The starting design was a 116-residue nanobody directed at a formyltransferase family protein from Bacillales. It sat side-on, meeting a helical face of the target and the neighbouring loop and strand with its framework as well as its CDR loops.

Target sequence: MTNIAIFASGSGSNFENIVKHIQTGQLSGINVTALYTDNEGVPCIDRANNLNIPIHINKPKDFSSKSLYEQHLLKLLSSEEVQWIVLA

Starting nanobody: EVKLVESGGGLVQPGGSLRLSCAASGSTFNLNLMGWYRQTPGKQRDLVADIVKDRNILYGDSVKGRFTISRDNTKNTVYLQMNSLKPEDTAVYYCYGYVRGGNDYWGQGTQVTVSS

Computed backbone of the complex, before any changes:
Amino acid sequence: MTNIAIFASGSGSNFENIVKHIQTGQLSGINVTALYTDNEGVPCIDRANNLNIPIHINKPKDFSSKSLYEQHLLKLLSSEEVQWIVLA
Amino acid sequence: EVKLVESGGGLVQPGGSLRLSCAASGSTFNLNLMGWYRQTPGKQRDLVADIVKDRNILYGDSVKGRFTISRDNTKNTVYLQMNSLKPEDTAVYYCYGYVRGGNDYWGQGTQVTVSS
């Protein structure tokens, strides 16, 4: 089982397509740990909710530096044992 | 539903200490990440400290060495021990967390004022 995180910041149509292929069994051996997004109120959040995928919202502006933001993301990814990141 | 309730804020002189607490209540609590952010009026929120489970801790640069985050899983509570407080630490401190389902939860905030 391969753990992946999917990043999206807007529509999320590619994210949705990927998750549907996994959930229908067209892509096997993959676990989507969460959608990571950098913004609130975007359609990818609605898609994740409809697909029962957990969501992490991490806004860069809530961090005093890019380094702190990146360290936070790496900590989350490591804690969820994410092996691959998909930019969608 | 998860609720986060902060306590422990107040007025303190420079060099003093405060201990903030944030109690989490609600459905079965998955403690993936909890933490503290602070916000000074007119500025963006800044991360102060966060903790994943009970060991993966990150501190903001301006508080490292002075603040200690910890948690008590038996009480669903996270703490922020703030030592050597400076006027620059004056802010509203918000408890923050991810719990079950990936939702973001914020507390109401507690005021910390460091002034002589």

Residues are numbered sequentially along each chain, not by an antibody scheme. Framework residues Tyr37, Gln44, Arg45 and Leu47 lay along the target's Lys61–Phe63 stretch. CDR2 faced the target helix bearing Leu68, Gln71, His72 and Lys75, while Tyr98 of CDR3 rested on target His56 and Leu76. All structures, and all gains, losses and neutral effects, are computational estimates rather than measurements. Each variant was built on, and compared with, the best design so far, termed the template.

The first variant combined Val52Thr and Lys53Arg in CDR2, where the valine had rested against target Lys75 and the lysine had no stable partner. The pair was predicted to be deleterious. No reliable binding pose emerged, leaving the cause unclear.

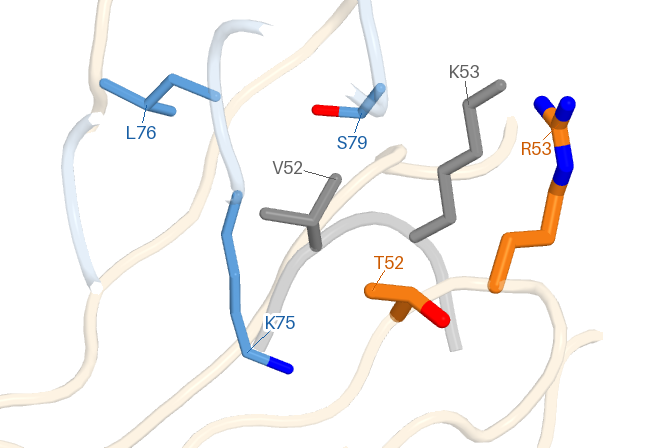
Val52Thr and Lys53Arg near target Lys75, Leu76 and Ser79, with old side chains gray, new ones orange and target residues blue. These views use one predicted model apiece and draw its polar contacts as dashes; some don't hold up in repeat predictions, and the text doesn't count them.

Ile57Pro altered a CDR2 residue that only grazed target Lys75. It was predicted to be beneficial and entered the template. Proline made the same marginal contact, so the contacts offered no explanation, although its ring may have stiffened the backbone favorably.

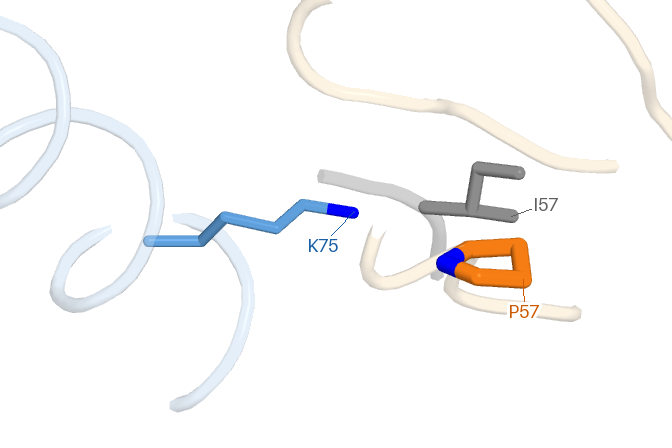
Ile57Pro beside target Lys75.

In CDR3, Arg100Leu replaced an arginine that lay against target Glu81 and formed a salt bridge with it. Predicted binding diminished, and the complex could not be modelled with confidence. Leucine presumably suited this acidic patch poorly.

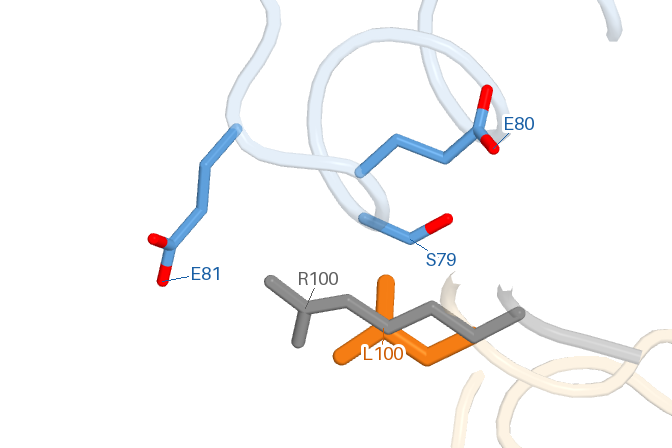
Arg100Leu with target Ser79, Glu80 and Glu81.

Arg100Glu reversed the charge of the same partner of target Glu81. This was predicted to be strongly deleterious, again without a dependable pose. Repulsion from target Glu80 and Glu81 could explain why an acid fared worse than leucine.

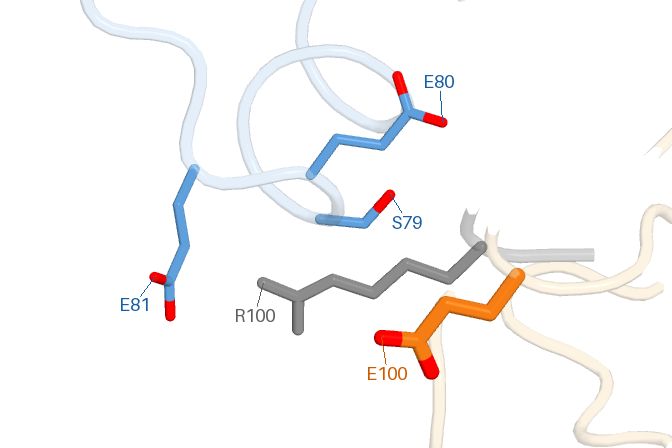
Arg100Glu with target Ser79, Glu80 and Glu81.

Asn32Thr, Ile51Val and Leu58Arg were introduced together. Asn32 of CDR1 had hydrogen-bonded to target Ser79; in CDR2, Ile51 had brushed target Lys75, and Leu58 had covered target Leu68, Gln71 and His72. The variant was predicted to diminish binding sharply. Its pose was uncertain, but burying an arginine close to target Lys75 may have contributed.

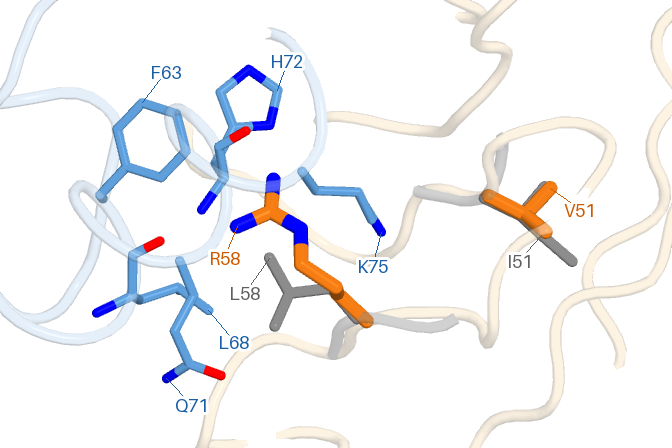
Leu58Arg and Ile51Val overlaid on the template's pose, near target Leu68, Gln71, His72 and Lys75.

Asp50Met with Leu58His changed that leucine along with a CDR2 aspartate, which hydrogen-bonded to target His72 and formed a salt bridge with target Lys75. The predicted effect was severely deleterious, and no clear pose was found. Methionine could not reproduce the aspartate's polar bonds, and histidine was perhaps too polar a replacement for leucine.

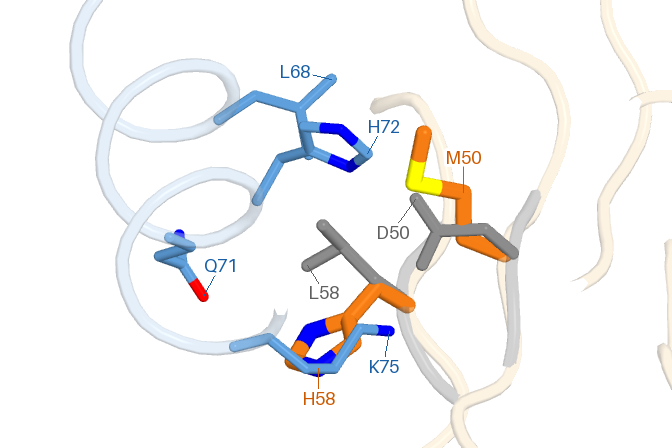
Leu58His and Asp50Met overlaid on the template's pose, near target Leu68, Gln71, His72 and Lys75.

Asn32Leu acted alone on the asparagine bonded to target Ser79. It was predicted to be deleterious. Leucine still touched the serine but without a hydrogen bond, and binder Arg100 stopped packing against target Glu81. A polar bond had apparently been surrendered for no additional contact.

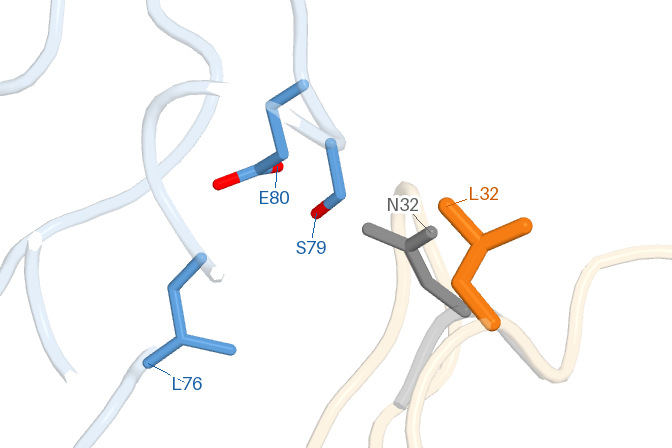
Asn32Leu with target Leu76, Ser79 and Glu80.

Tyr98Phe and Gly101Arg both fell in CDR3, where the tyrosine lay on target His56 and Leu76 and the glycine skimmed target Thr33, Pro54 and Glu80. Together they were predicted to boost binding greatly, and both were retained. Phe98 kept the tyrosine's contacts and added target Glu80. Arg101 reached target Thr33, hydrogen-bonded with Glu80 and formed a salt bridge with Glu81, while binder Arg100 shifted toward target Ser79. A second cation at this acidic patch was a plausible source of the gain, though neither substitution was tested separately.

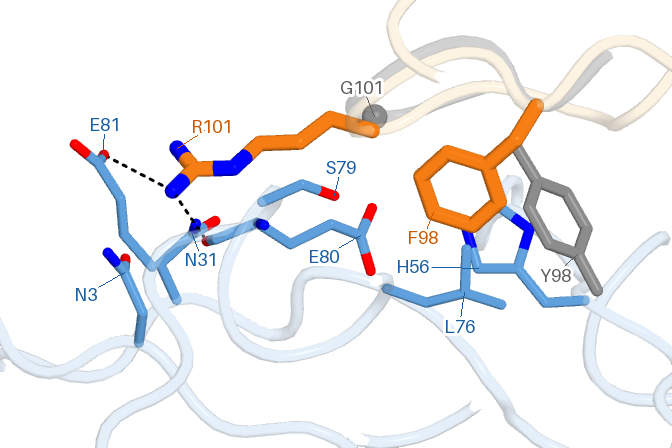
Tyr98Phe and Gly101Arg with target His56, Leu76, Glu80 and Glu81.

Further along CDR3, Asp104Tyr replaced a residue hydrogen-bonded to target His56. A large drop in binding was predicted. Tyrosine lay against the histidine without bonding to it, and binder Arg100 lost its hold on target Ser79, suggesting that the small acid had helped to position the loop.

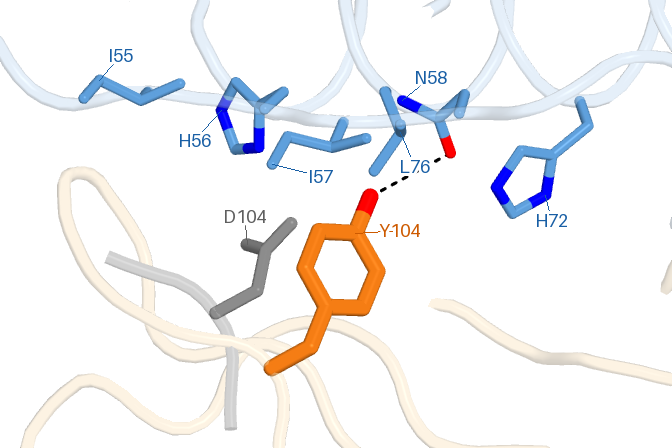
Asp104Tyr beside target Ile55, His56 and Ile57.

Another variant joined Asn32Trp, Val52Asp and Asn56Val. The original residues had, respectively, bonded to target Ser79, rested on target Lys75 and made a backbone hydrogen bond with that lysine. The combination was predicted to be beneficial and became the template. Trp32 spanned target Lys75 and Ser79, Asp52 gained a salt bridge to Lys75, and Val56 preserved the backbone bond. The new charge pair and broader ring may have outweighed the loss of the salt bridge between binder Arg100 and target Glu81.

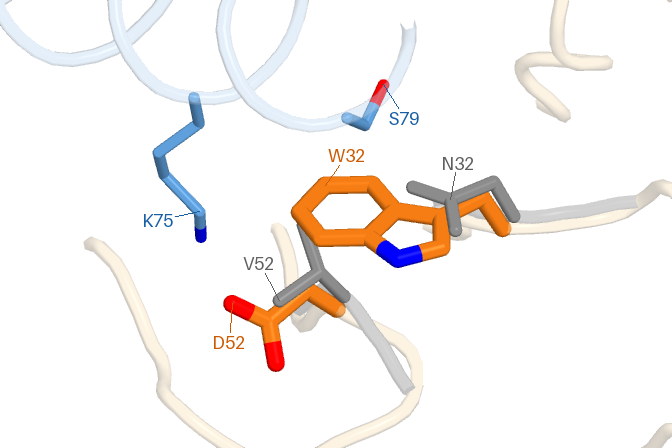
Asn32Trp and Val52Asp with target Lys75 and Ser79.

Asp50Tyr, Leu58Tyr and Arg100Lys changed two residues facing the helix around target His72 and an arginine now lying on target Ser79 and Glu80. The set was predicted to diminish binding. Both tyrosines contacted target Phe63, and Tyr50 still bonded to His72, but Tyr58 left the helix and Lys100 touched only Ser79. The salt bridges from binder positions 45 and 50, to target Asp62 and Lys75, also disappeared, perhaps because the rings crowded the interface.

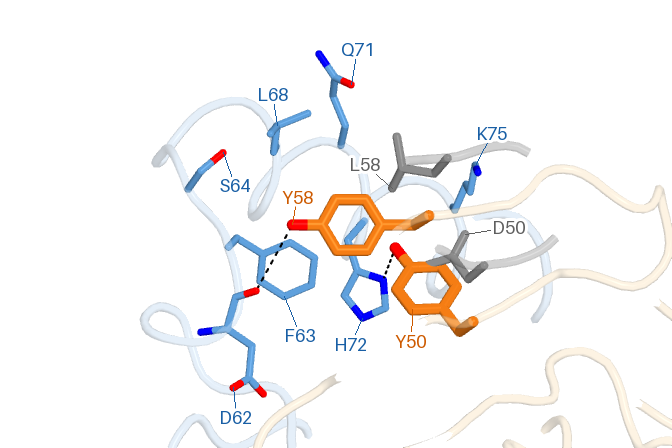
Leu58Tyr and Asp50Tyr with target Phe63, Leu68, His72 and Lys75.

Leu33Phe, at a CDR1 position in faint contact with target Lys75 and Leu76, was paired with Asp50Asn, at the partner of target His72 and Lys75. The prediction was strongly deleterious. Phe33 pressed against all three target residues, Asn50 bonded only to His72, and binder Trp32 lost contact with Lys75. The added bulk may have disturbed its neighbours.

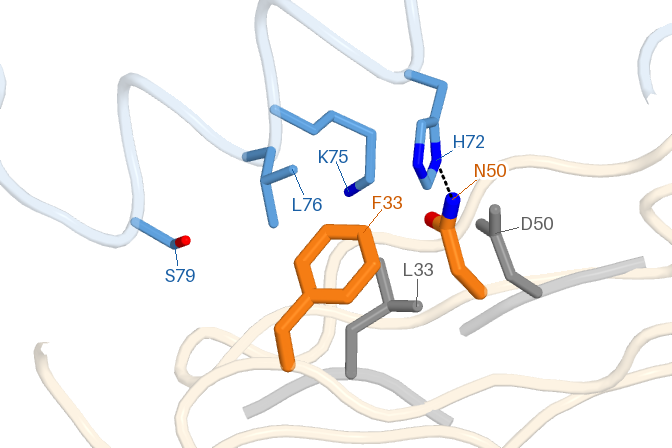
Leu33Phe and Asp50Asn with target His72, Lys75 and Leu76.

Phe98Met and Val99Ala replaced the ring lying on target His56, Leu76 and Glu80 and the valine that grazed His56 and Glu80. Binding was predicted to fall steeply. Met98 no longer reached Glu80, Ala99 remained peripheral, and binder Arg101 left target Thr33. A flexible chain probably supported CDR3 less well than a flat ring.

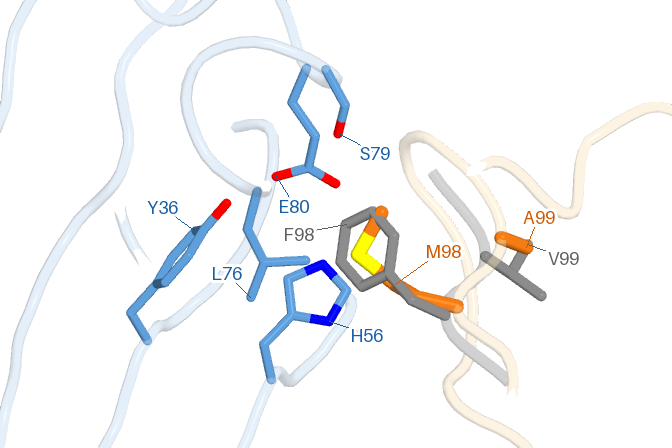
Phe98Met and Val99Ala with target His56, Leu76 and Glu80.

Tyr96Lys, Arg100Tyr and Gly102Val were combined in CDR3. Tyr96 had lightly touched target Asn58, His72 and Leu76, Arg100 had rested on target Ser79 and Glu80, and Gly102 had skirted target Pro54–His56. This variant was predicted to be deleterious. Lys96 bonded to the backbone of target Ile57, but Val102 added little and Tyr100 found no stable partner, which may have cancelled any benefit.

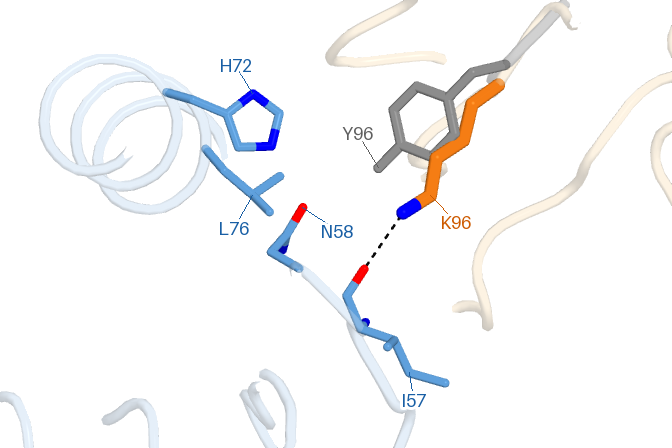
Tyr96Lys with target Ile57, Asn58, His72 and Leu76.

Asp50Asn returned alongside Tyr59Met, altering the CDR2 partner of target His72 and Lys75 and a tyrosine at the edge of target Leu68. The pair was predicted to boost binding and was carried forward. Asn50 hydrogen-bonded to both His72 and Lys75, while Met59 stayed marginal. With binder Asp52 already pairing with the lysine, a neutral amide may have sufficed. This also pointed to Phe33 as the likelier cause of the earlier loss with Asn50.

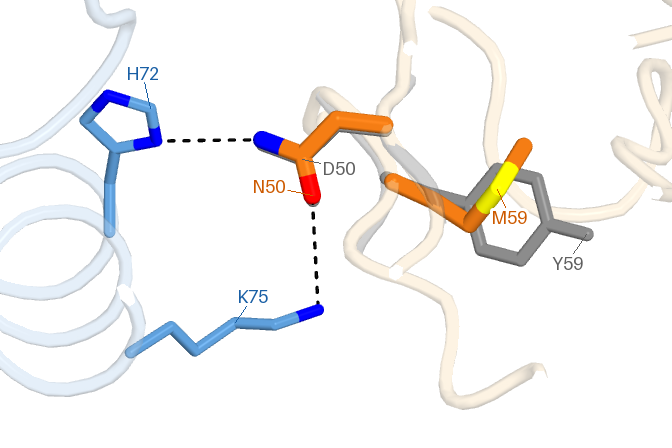
Asp50Asn and Tyr59Met with target His72 and Lys75.

Arg100Tyr with Gly102Met revisited the arginine on target Ser79 and Glu80 and the glycine beside target Pro54–His56. It was predicted to be highly deleterious. Tyr100 kept only Glu80, Met102 gained no firm contact, and binder Trp32 slipped off Ser79. Both the missing charge and the loss of glycine's flexibility could have mattered.

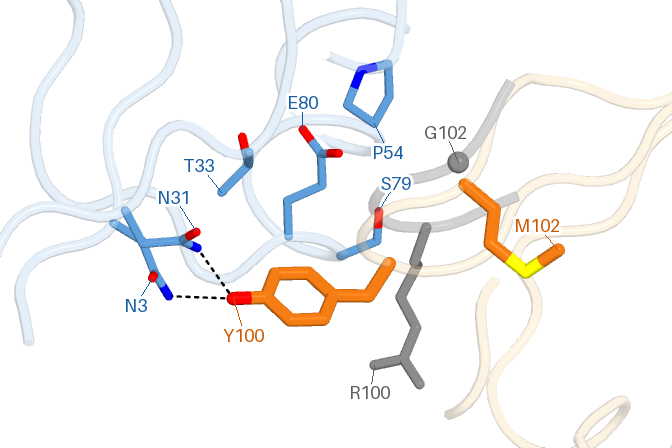
Arg100Tyr and Gly102Met with target Thr33, Pro54, Ser79 and Glu80.

Leu58Phe and Arg100Leu replaced the leucine on target Leu68, Gln71 and His72 and that same arginine. Predicted binding diminished greatly, and no trustworthy pose remained. Arg100Leu had already been unfavorable alone, so the ring's share of the loss was uncertain.

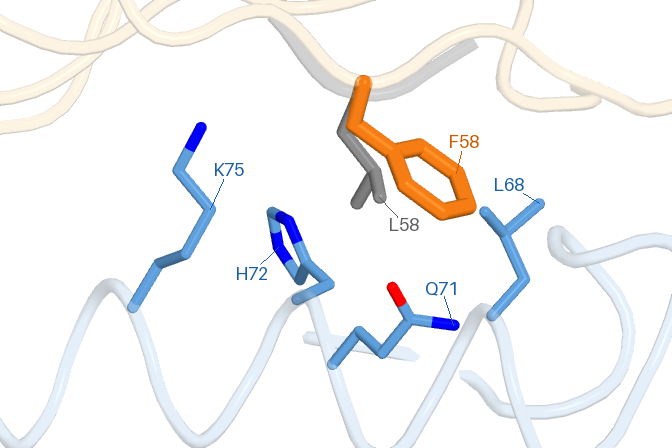
Leu58Phe overlaid on the template's pose, near target Leu68, Gln71, His72 and Lys75.

The best design therefore carried Asn32Trp, Asp50Asn, Val52Asp, Asn56Val, Ile57Pro, Tyr59Met, Tyr98Phe and Gly101Arg. It was predicted to bind far better than the starting nanobody, through a confidently modelled interface.

Final nanobody: EVKLVESGGGLVQPGGSLRLSCAASGSTFNLWLMGWYRQTPGKQRDLVANIDKDRVPLMGDSVKGRFTISRDNTKNTVYLQMNSLKPEDTAVYYCYGFVRRGNDYWGQGTQVTVSS

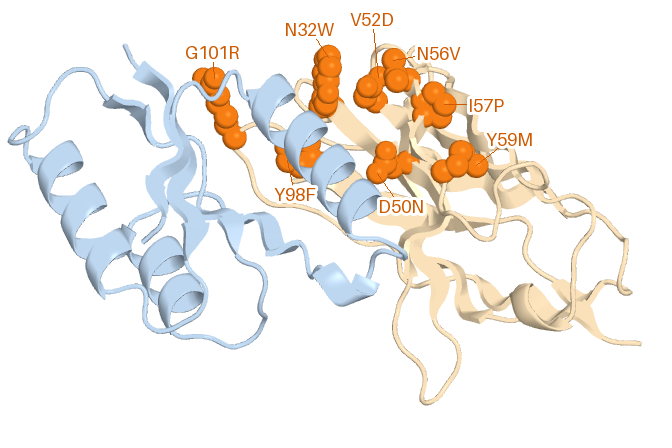
The final complex, with the target pale blue, the binder pale orange and side chains that differ from the start as orange spheres.

Overall, the predictions favored arginines at binder positions 100 and 101, facing target Ser79–Glu81, with an aromatic ring at 98 and aspartate at 104 against target His56. Around target His72 and Lys75 they favored a small hydrogen-bonding residue at binder position 50, an acid at 52, leucine at 58 and tryptophan at 32, with proline at 57. The framework's Arg45 and Leu47 remained in place on target Asp62 and Phe63. Acidic or hydrophobic residues at 100, leucine at 32 and tyrosine at 104 were disfavored. So were variants that replaced Leu58 or enlarged positions 33, 50 or 102, although those substitutions were only ever seen in combination.